# A helical minibinder against a Carnobacterium DUF3958 protein

The target is a DUF3958 domain-containing protein from Carnobacterium.

Target sequence: MGQQSRIDELQEQLRNITEDRYQTETDLRKLEQNTNDVQSIFQRVQHLFNEMSETWRKGEMSGQIANLQQETLHQQKGYLHDSEQDYEELQKKKKTLRDKEDELYYQKLTLSRKEQTHGH

Starting binder sequence: MRRRRRRRRRDRRRRGRSRRRWRELLRIFGAAYVFVKFDAKPDGESDPDIEEKLEEVYEEAEEVRRR

This is the structural model for those sequences.
Amino acid sequence: MGQQSRIDELQEQLRNITEDRYQTETDLRKLEQNTNDVQSIFQRVQHLFNEMSETWRKGEMSGQIANLQQETLHQQKGYLHDSEQDYEELQKKKKTLRDKEDELYYQKLTLSRKEQTHGH
Amino acid sequence: MRRRRRRRRRDRRRRGRSRRRWRELLRIFGAAYVFVKFDAKPDGESDPDIEEKLEEVYEEAEEVRRR
């Protein structure tokens, strides 16, 4: 009676932790996809700024094009740095949740074996 | 309690930095688009290849921002 109630509590806790881990893994996949998409965008934008620089090379506006390109490179560096930090934090969170999931699973398994032995 | 609130504040600042960077990118892309459109020949069209590519990049950047 008390062990079955504890097993039920562990199952609910395990369900919640597993859901949190799945969400964290989903967040990691989204981060990786967004980072790849953003880098693809930056590569195309740099190519486009090169084309603009050639088209307006002799105009006074060439300096403004170079400034926009430099600003873009600055943002690209910052974005990549922020993405690396976010990735590391999500990976740490994933590990913590997996460790907790393993602990709860072991506690449930131990109580389930204890109940089978007692009932036997 | 103080550790939970400090962690939330750090997360909010990090998201705010990412949003600001993305907003600056959209501003830069918008400025480039306006620049190409207004610097086209007075009687002619803008370079449709460059203008179209800027629109595509802007739309993709907006889509990524909404994620």

All structures here are predictions, and every binding outcome is computed from them rather than measured.

## Along the binder's first helix

The first mutant changes R to H at position 21 of the binder, where arginine rests on target G78 and Y79 and forms a salt bridge with D82. Predicted affinity is essentially unchanged. Histidine keeps the packing and hydrogen-bonds to target Q75, D82 and the G78 backbone, which may compensate for the lost ion pair. The starting design remains the incumbent, the best so far and the basis for the next mutant.

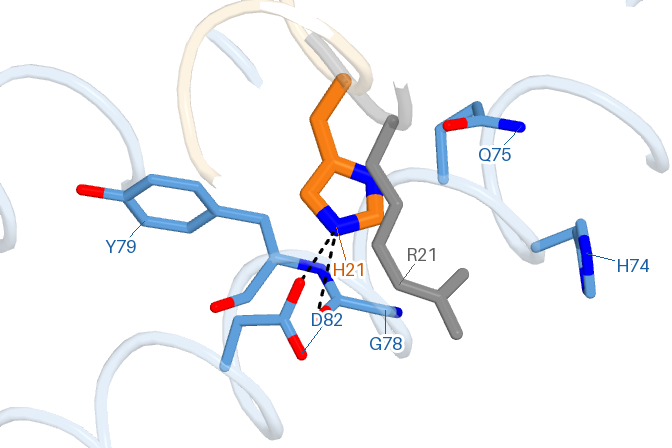
R to H at position 21 near target Q75, G78, Y79 and D82, with the old side chain gray, the new one orange and target residues blue. Here and below, any dashes link polar atoms that lie close in one sampled model; the description keeps to bonds found in a majority of the models.

Binder A32 lies against target F49. With A to F at position 32, the predicted effect is negative. The complex cannot be modelled with confidence, so any explanation is tentative, but an aromatic ring may not fit where a methyl group did.

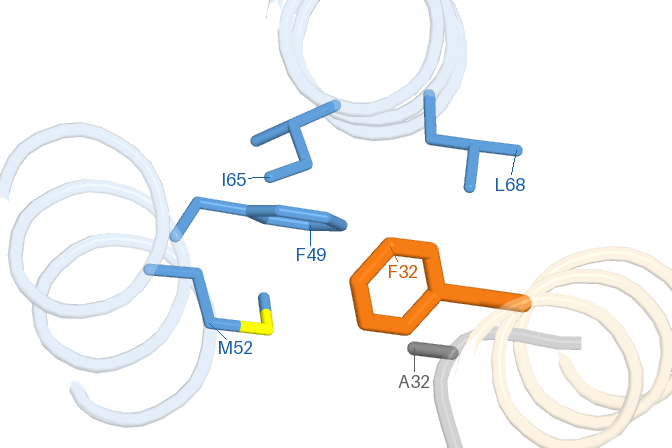
A to F at position 32, with target F49, M52, I65 and L68.

The substitution D to Q at position 11 replaces a residue with no stable hold on the target. The predicted effect is neutral. Glutamine makes no lasting contact either, and although binder R10 gains a salt bridge to target E89, the incumbent stays.

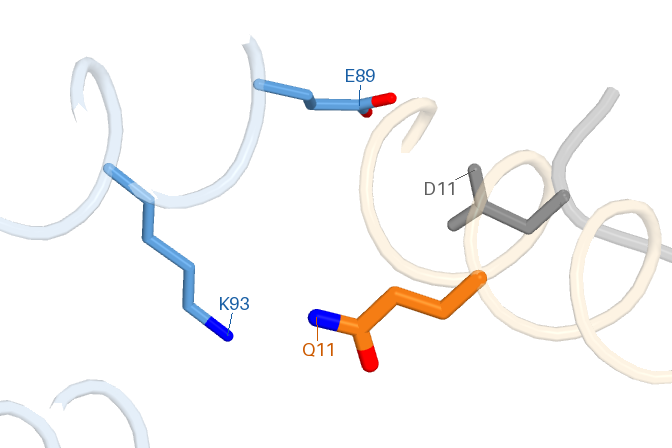
D to Q at position 11, with target E89 and K93.

Next comes V to F at position 36, where valine touches target W56. Predicted affinity decreases. No reliable binding arrangement emerges, perhaps because the larger side chain crowds the tryptophan.

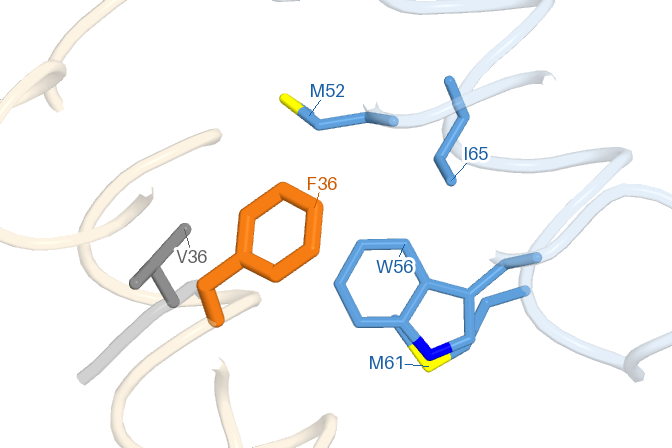
V to F at position 36, with target M52, W56, M61 and I65.

## The middle of the second helix

Binder K53 lies along target L48 and pairs with E51. Changing K to R at position 53 has a strongly positive predicted effect, and this mutant becomes the incumbent. Arginine keeps the same partners, so the contacts alone do not explain the gain. Its broad guanidinium group may engage the E51 carboxylate with better geometry.

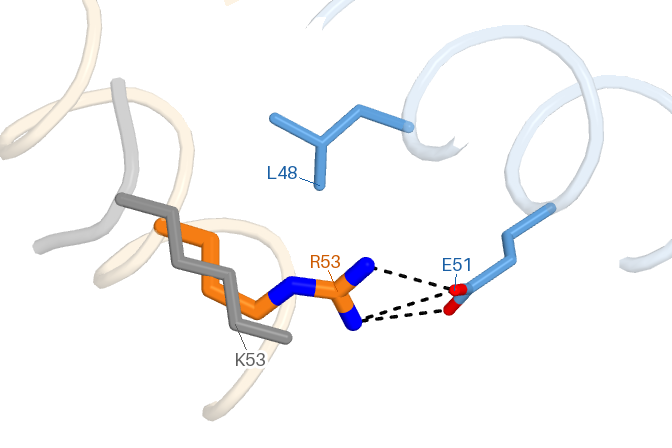
K to R at position 53, with target L48 and E51.

One turn further on, V to Y at position 57 replaces a valine seated on target V45. Predicted affinity is much lower. Tyrosine spreads across target R44, V45 and L48, while distant binder R14 loses its salt bridge to target D86. The ring may shift the whole binder, disturbing more than it adds.

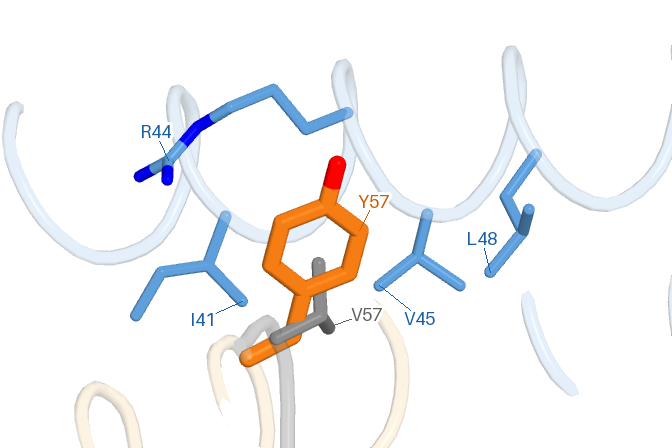
V to Y at position 57, with target I41, R44, V45 and L48.

## The C-terminus and the flanks of the core

The binder's terminal R67 hydrogen-bonds to target N34 and forms a salt bridge with D37. With R to Q at position 67, predicted affinity decreases. Glutamine holds neither partner, suggesting that polarity alone cannot replace arginine's charge and reach.

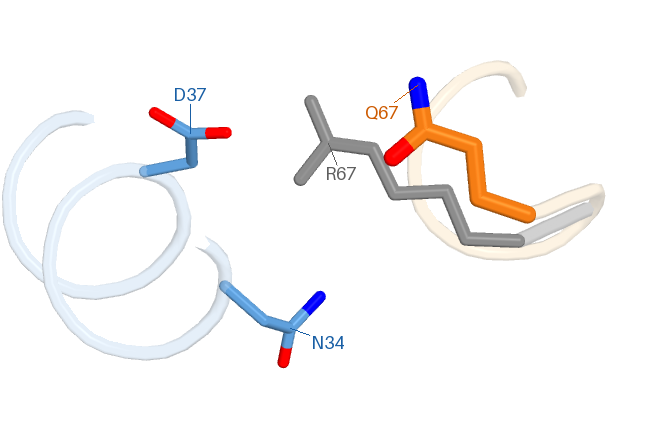
R to Q at position 67, with target N34 and D37.

Another mutant replaces the same link to target N34 and D37, through R to W at position 67. The predicted effect is negative. Tryptophan lies against target D27, K30, L31 and N34, but this largely polar surface apparently offers too little to repay the lost salt bridge.

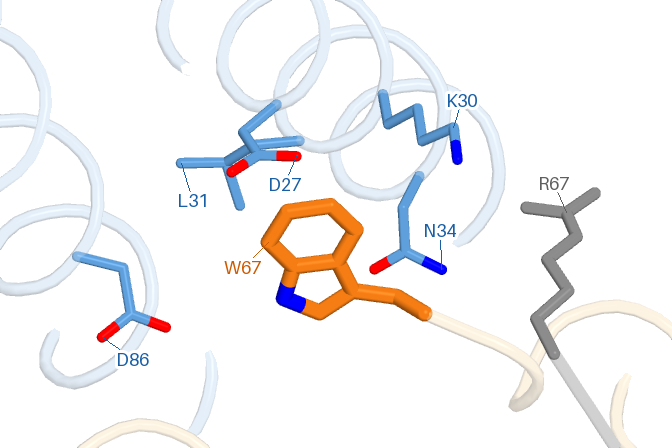
R to W at position 67, with the old binder overlaid on the new pose and target D27, K30, L31 and N34 shown.

In the second helix, L to F at position 54 alters a contact with target L48. Predicted affinity decreases sharply. Phenylalanine reaches M52 as well, but binder R21 loses target Q75 and binder I28 loses target L68. Extra bulk here probably unseats the first helix.

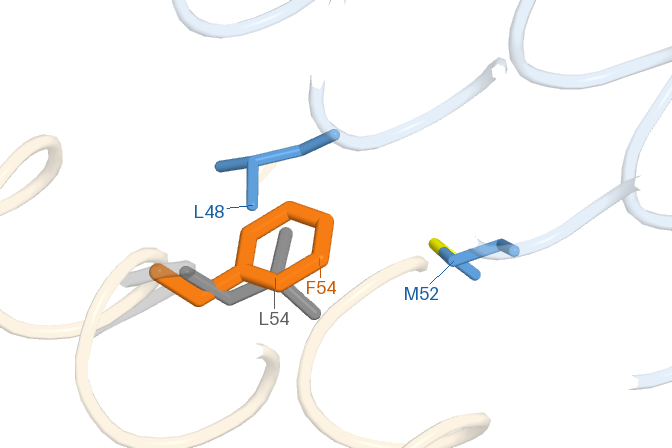
L to F at position 54, with target L48 and M52.

At the terminus, R to E at position 67 reverses the charge of the residue that pairs with target D37 and bonds to N34. The predicted effect is strongly negative. Both interactions vanish, and glutamate sits close to D37, where repulsion is likely.

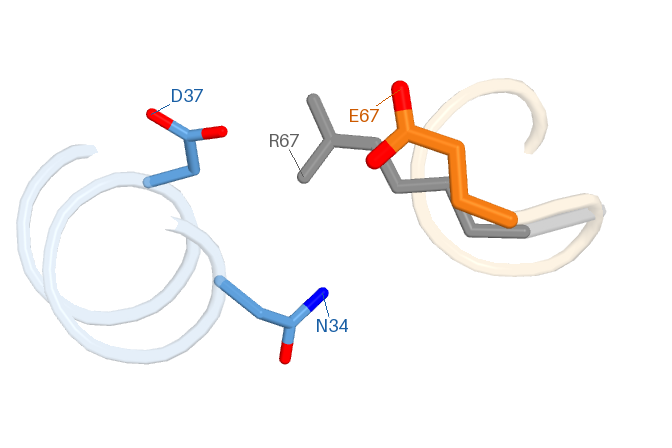
R to E at position 67, with target N34 and D37.

In the first helix, R to L at position 27 replaces the salt-bridge partner of target E71. Predicted affinity is lower. Leucine finds no consistent contact, so the mutant seems to surrender an ion pair without gaining hydrophobic packing.

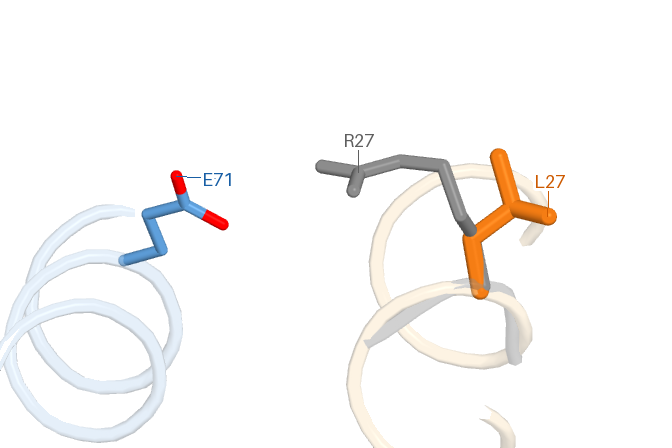
R to L at position 27, with target E71.

The substitution R to A at position 67 trims the side chain that reaches target N34 and D37 to a methyl group. Predicted affinity is far lower. Alanine makes no stable contact and brings no repelling charge, which suggests that losing arginine's interactions is costly in itself.

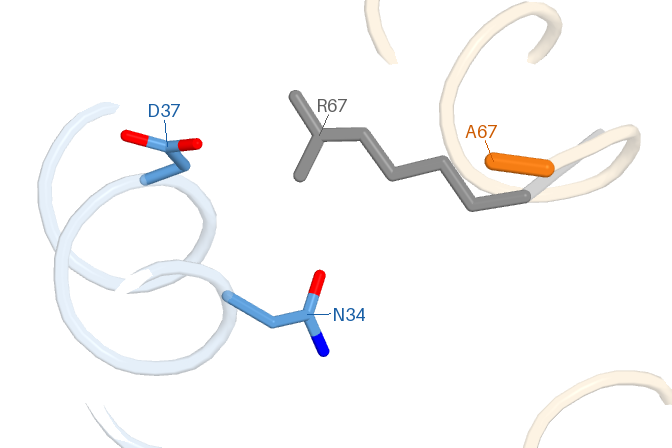
R to A at position 67, with target N34 and D37.

Binder E24 in the first helix sits near the similarly charged target E71. For E to Q at position 24, the predicted effect is negative. The like-charge pairing disappears and glutamine only grazes target Q75. These contacts do not account for the decline.

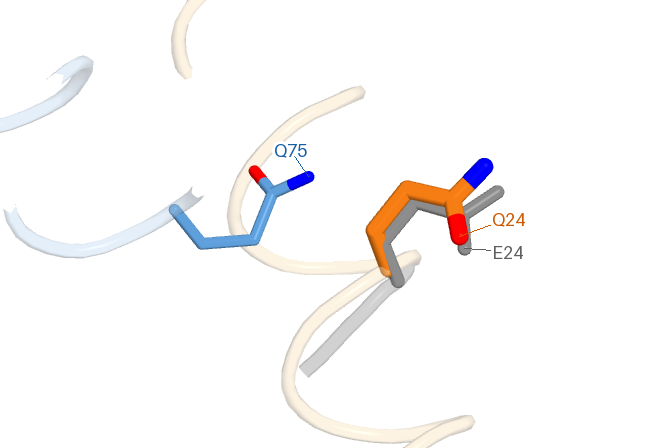
E to Q at position 24, with target Q75.

## The hydrophobic face and its polar borders

In the incumbent, binder V36 touches both M52 and W56 of the target. With V to R at position 36, predicted affinity decreases greatly. As with phenylalanine, the binder cannot be placed confidently. Both substitutions suggest limited room, and arginine would also bring charge into a nonpolar patch.

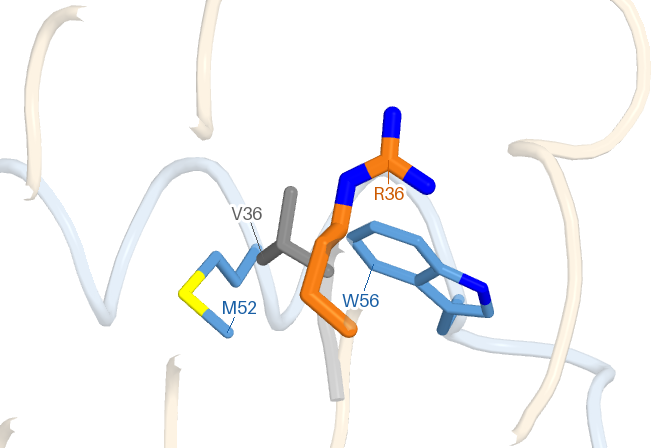
V to R at position 36, with target M52 and W56.

The substitution E to A at position 60, in the second helix, replaces a glutamate that rests on target I41 and pairs with R44. Predicted affinity increases, and this mutant becomes the incumbent, carrying R53 with it. Alanine keeps the I41 contact without the salt bridge, while binder V57 gains packing on target R44 and binder E24 on target Q75. A small, helix-favoring residue may let the surfaces settle together better.

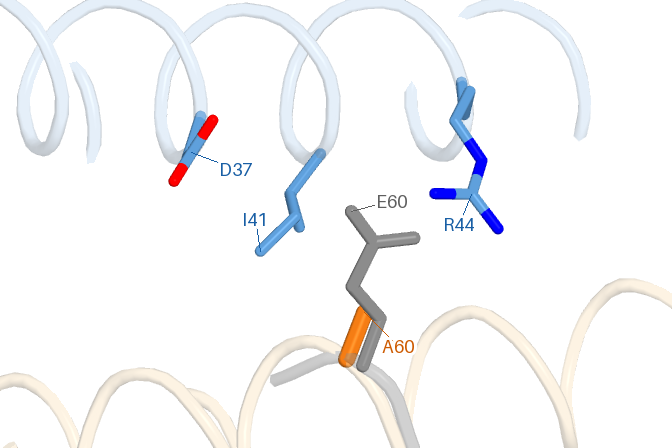
E to A at position 60, with target D37, I41 and R44.

Binder R21 now lies against target Q75, G78 and Y79, bonding to the Q75 backbone and pairing with D82. Changing R to Y at position 21 makes predicted affinity much lower. Tyrosine packs on and hydrogen-bonds to G78, Y79 and D82, but loses Q75, and the salt bridges from binder R14 to target E89 and binder R17 to target D82 disappear. Since histidine was tolerated in the starting design, the larger rigid ring is a likelier cause than lost charge alone.

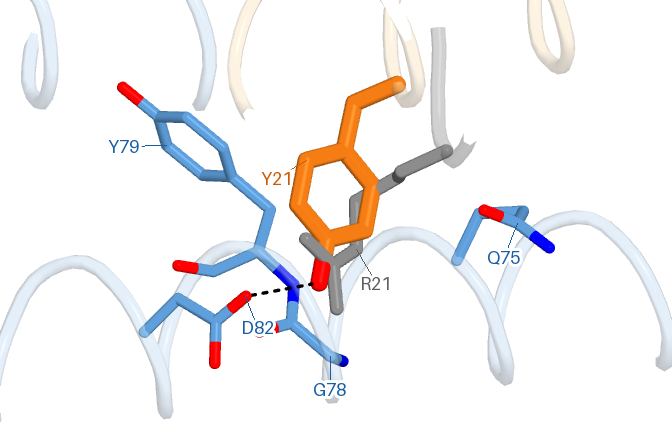
R to Y at position 21, with target Q75, G78, Y79 and D82.

With A60 in place, V to Y at position 57 returns, now replacing a valine that touches target R44 and V45. The predicted effect is strongly negative. Tyrosine again extends to target L48, while binder R21 loses its hold on target Q75. The smaller neighbor apparently does not make room for the ring.

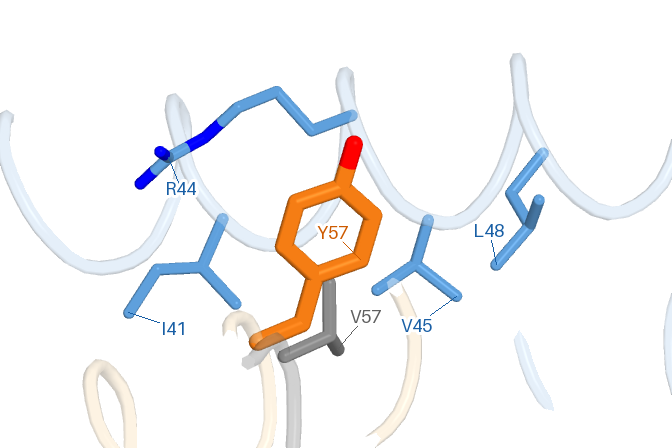
V to Y at position 57 in the A60 background, with target I41, R44, V45 and L48.

Near the end of the second helix, binder V64 meets target V38. With V to A at position 64, predicted affinity is lower. Alanine only brushes target V38 and I41, probably leaving a gap that valine filled.

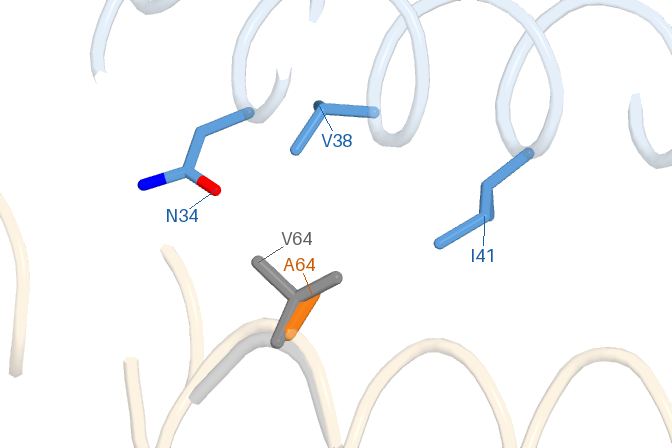
V to A at position 64, with target N34, V38 and I41.

## The interface as a whole

The best design carries K to R at position 53 and E to A at position 60. Its interface is modelled with confidence, and its predicted affinity is much higher than that of the starting design.

Final binder sequence: MRRRRRRRRRDRRRRGRSRRRWRELLRIFGAAYVFVKFDAKPDGESDPDIEERLEEVYEAAEEVRRR

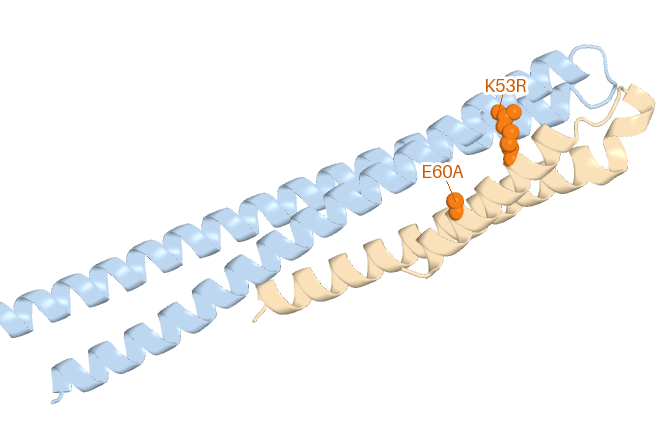
The final complex, with the target pale blue, the binder pale orange and the side chains that differ from the start as orange spheres.

The predictions favor a closely fitted hydrophobic core. Binder W22, L25, I28, F29 and F35, none of them varied here, cover target V38, F42, L68, V45 and the patch around M52 and W56. Beside them, compact nonpolar side chains are preferred: binder A32 on target F49, V36 on M52 and W56, L54 on L48, V57 on R44 and V45, A60 on I41, and V64 on V38.

Around this core, the models favor binder arginines facing the target's acidic residues: R53 with E51, R67 with D37, R27 with E71, and R21 with D82, where histidine is also tolerated.

They disfavor aromatic rings at binder positions 32, 36, 54 and 57, tyrosine at 21, arginine at 36, alanine at 64, and loss of arginine at 27 or 67. Charge rules alone are an incomplete guide, since the predictions prefer giving up the salt bridge at position 60 and keeping binder E24 beside target E71.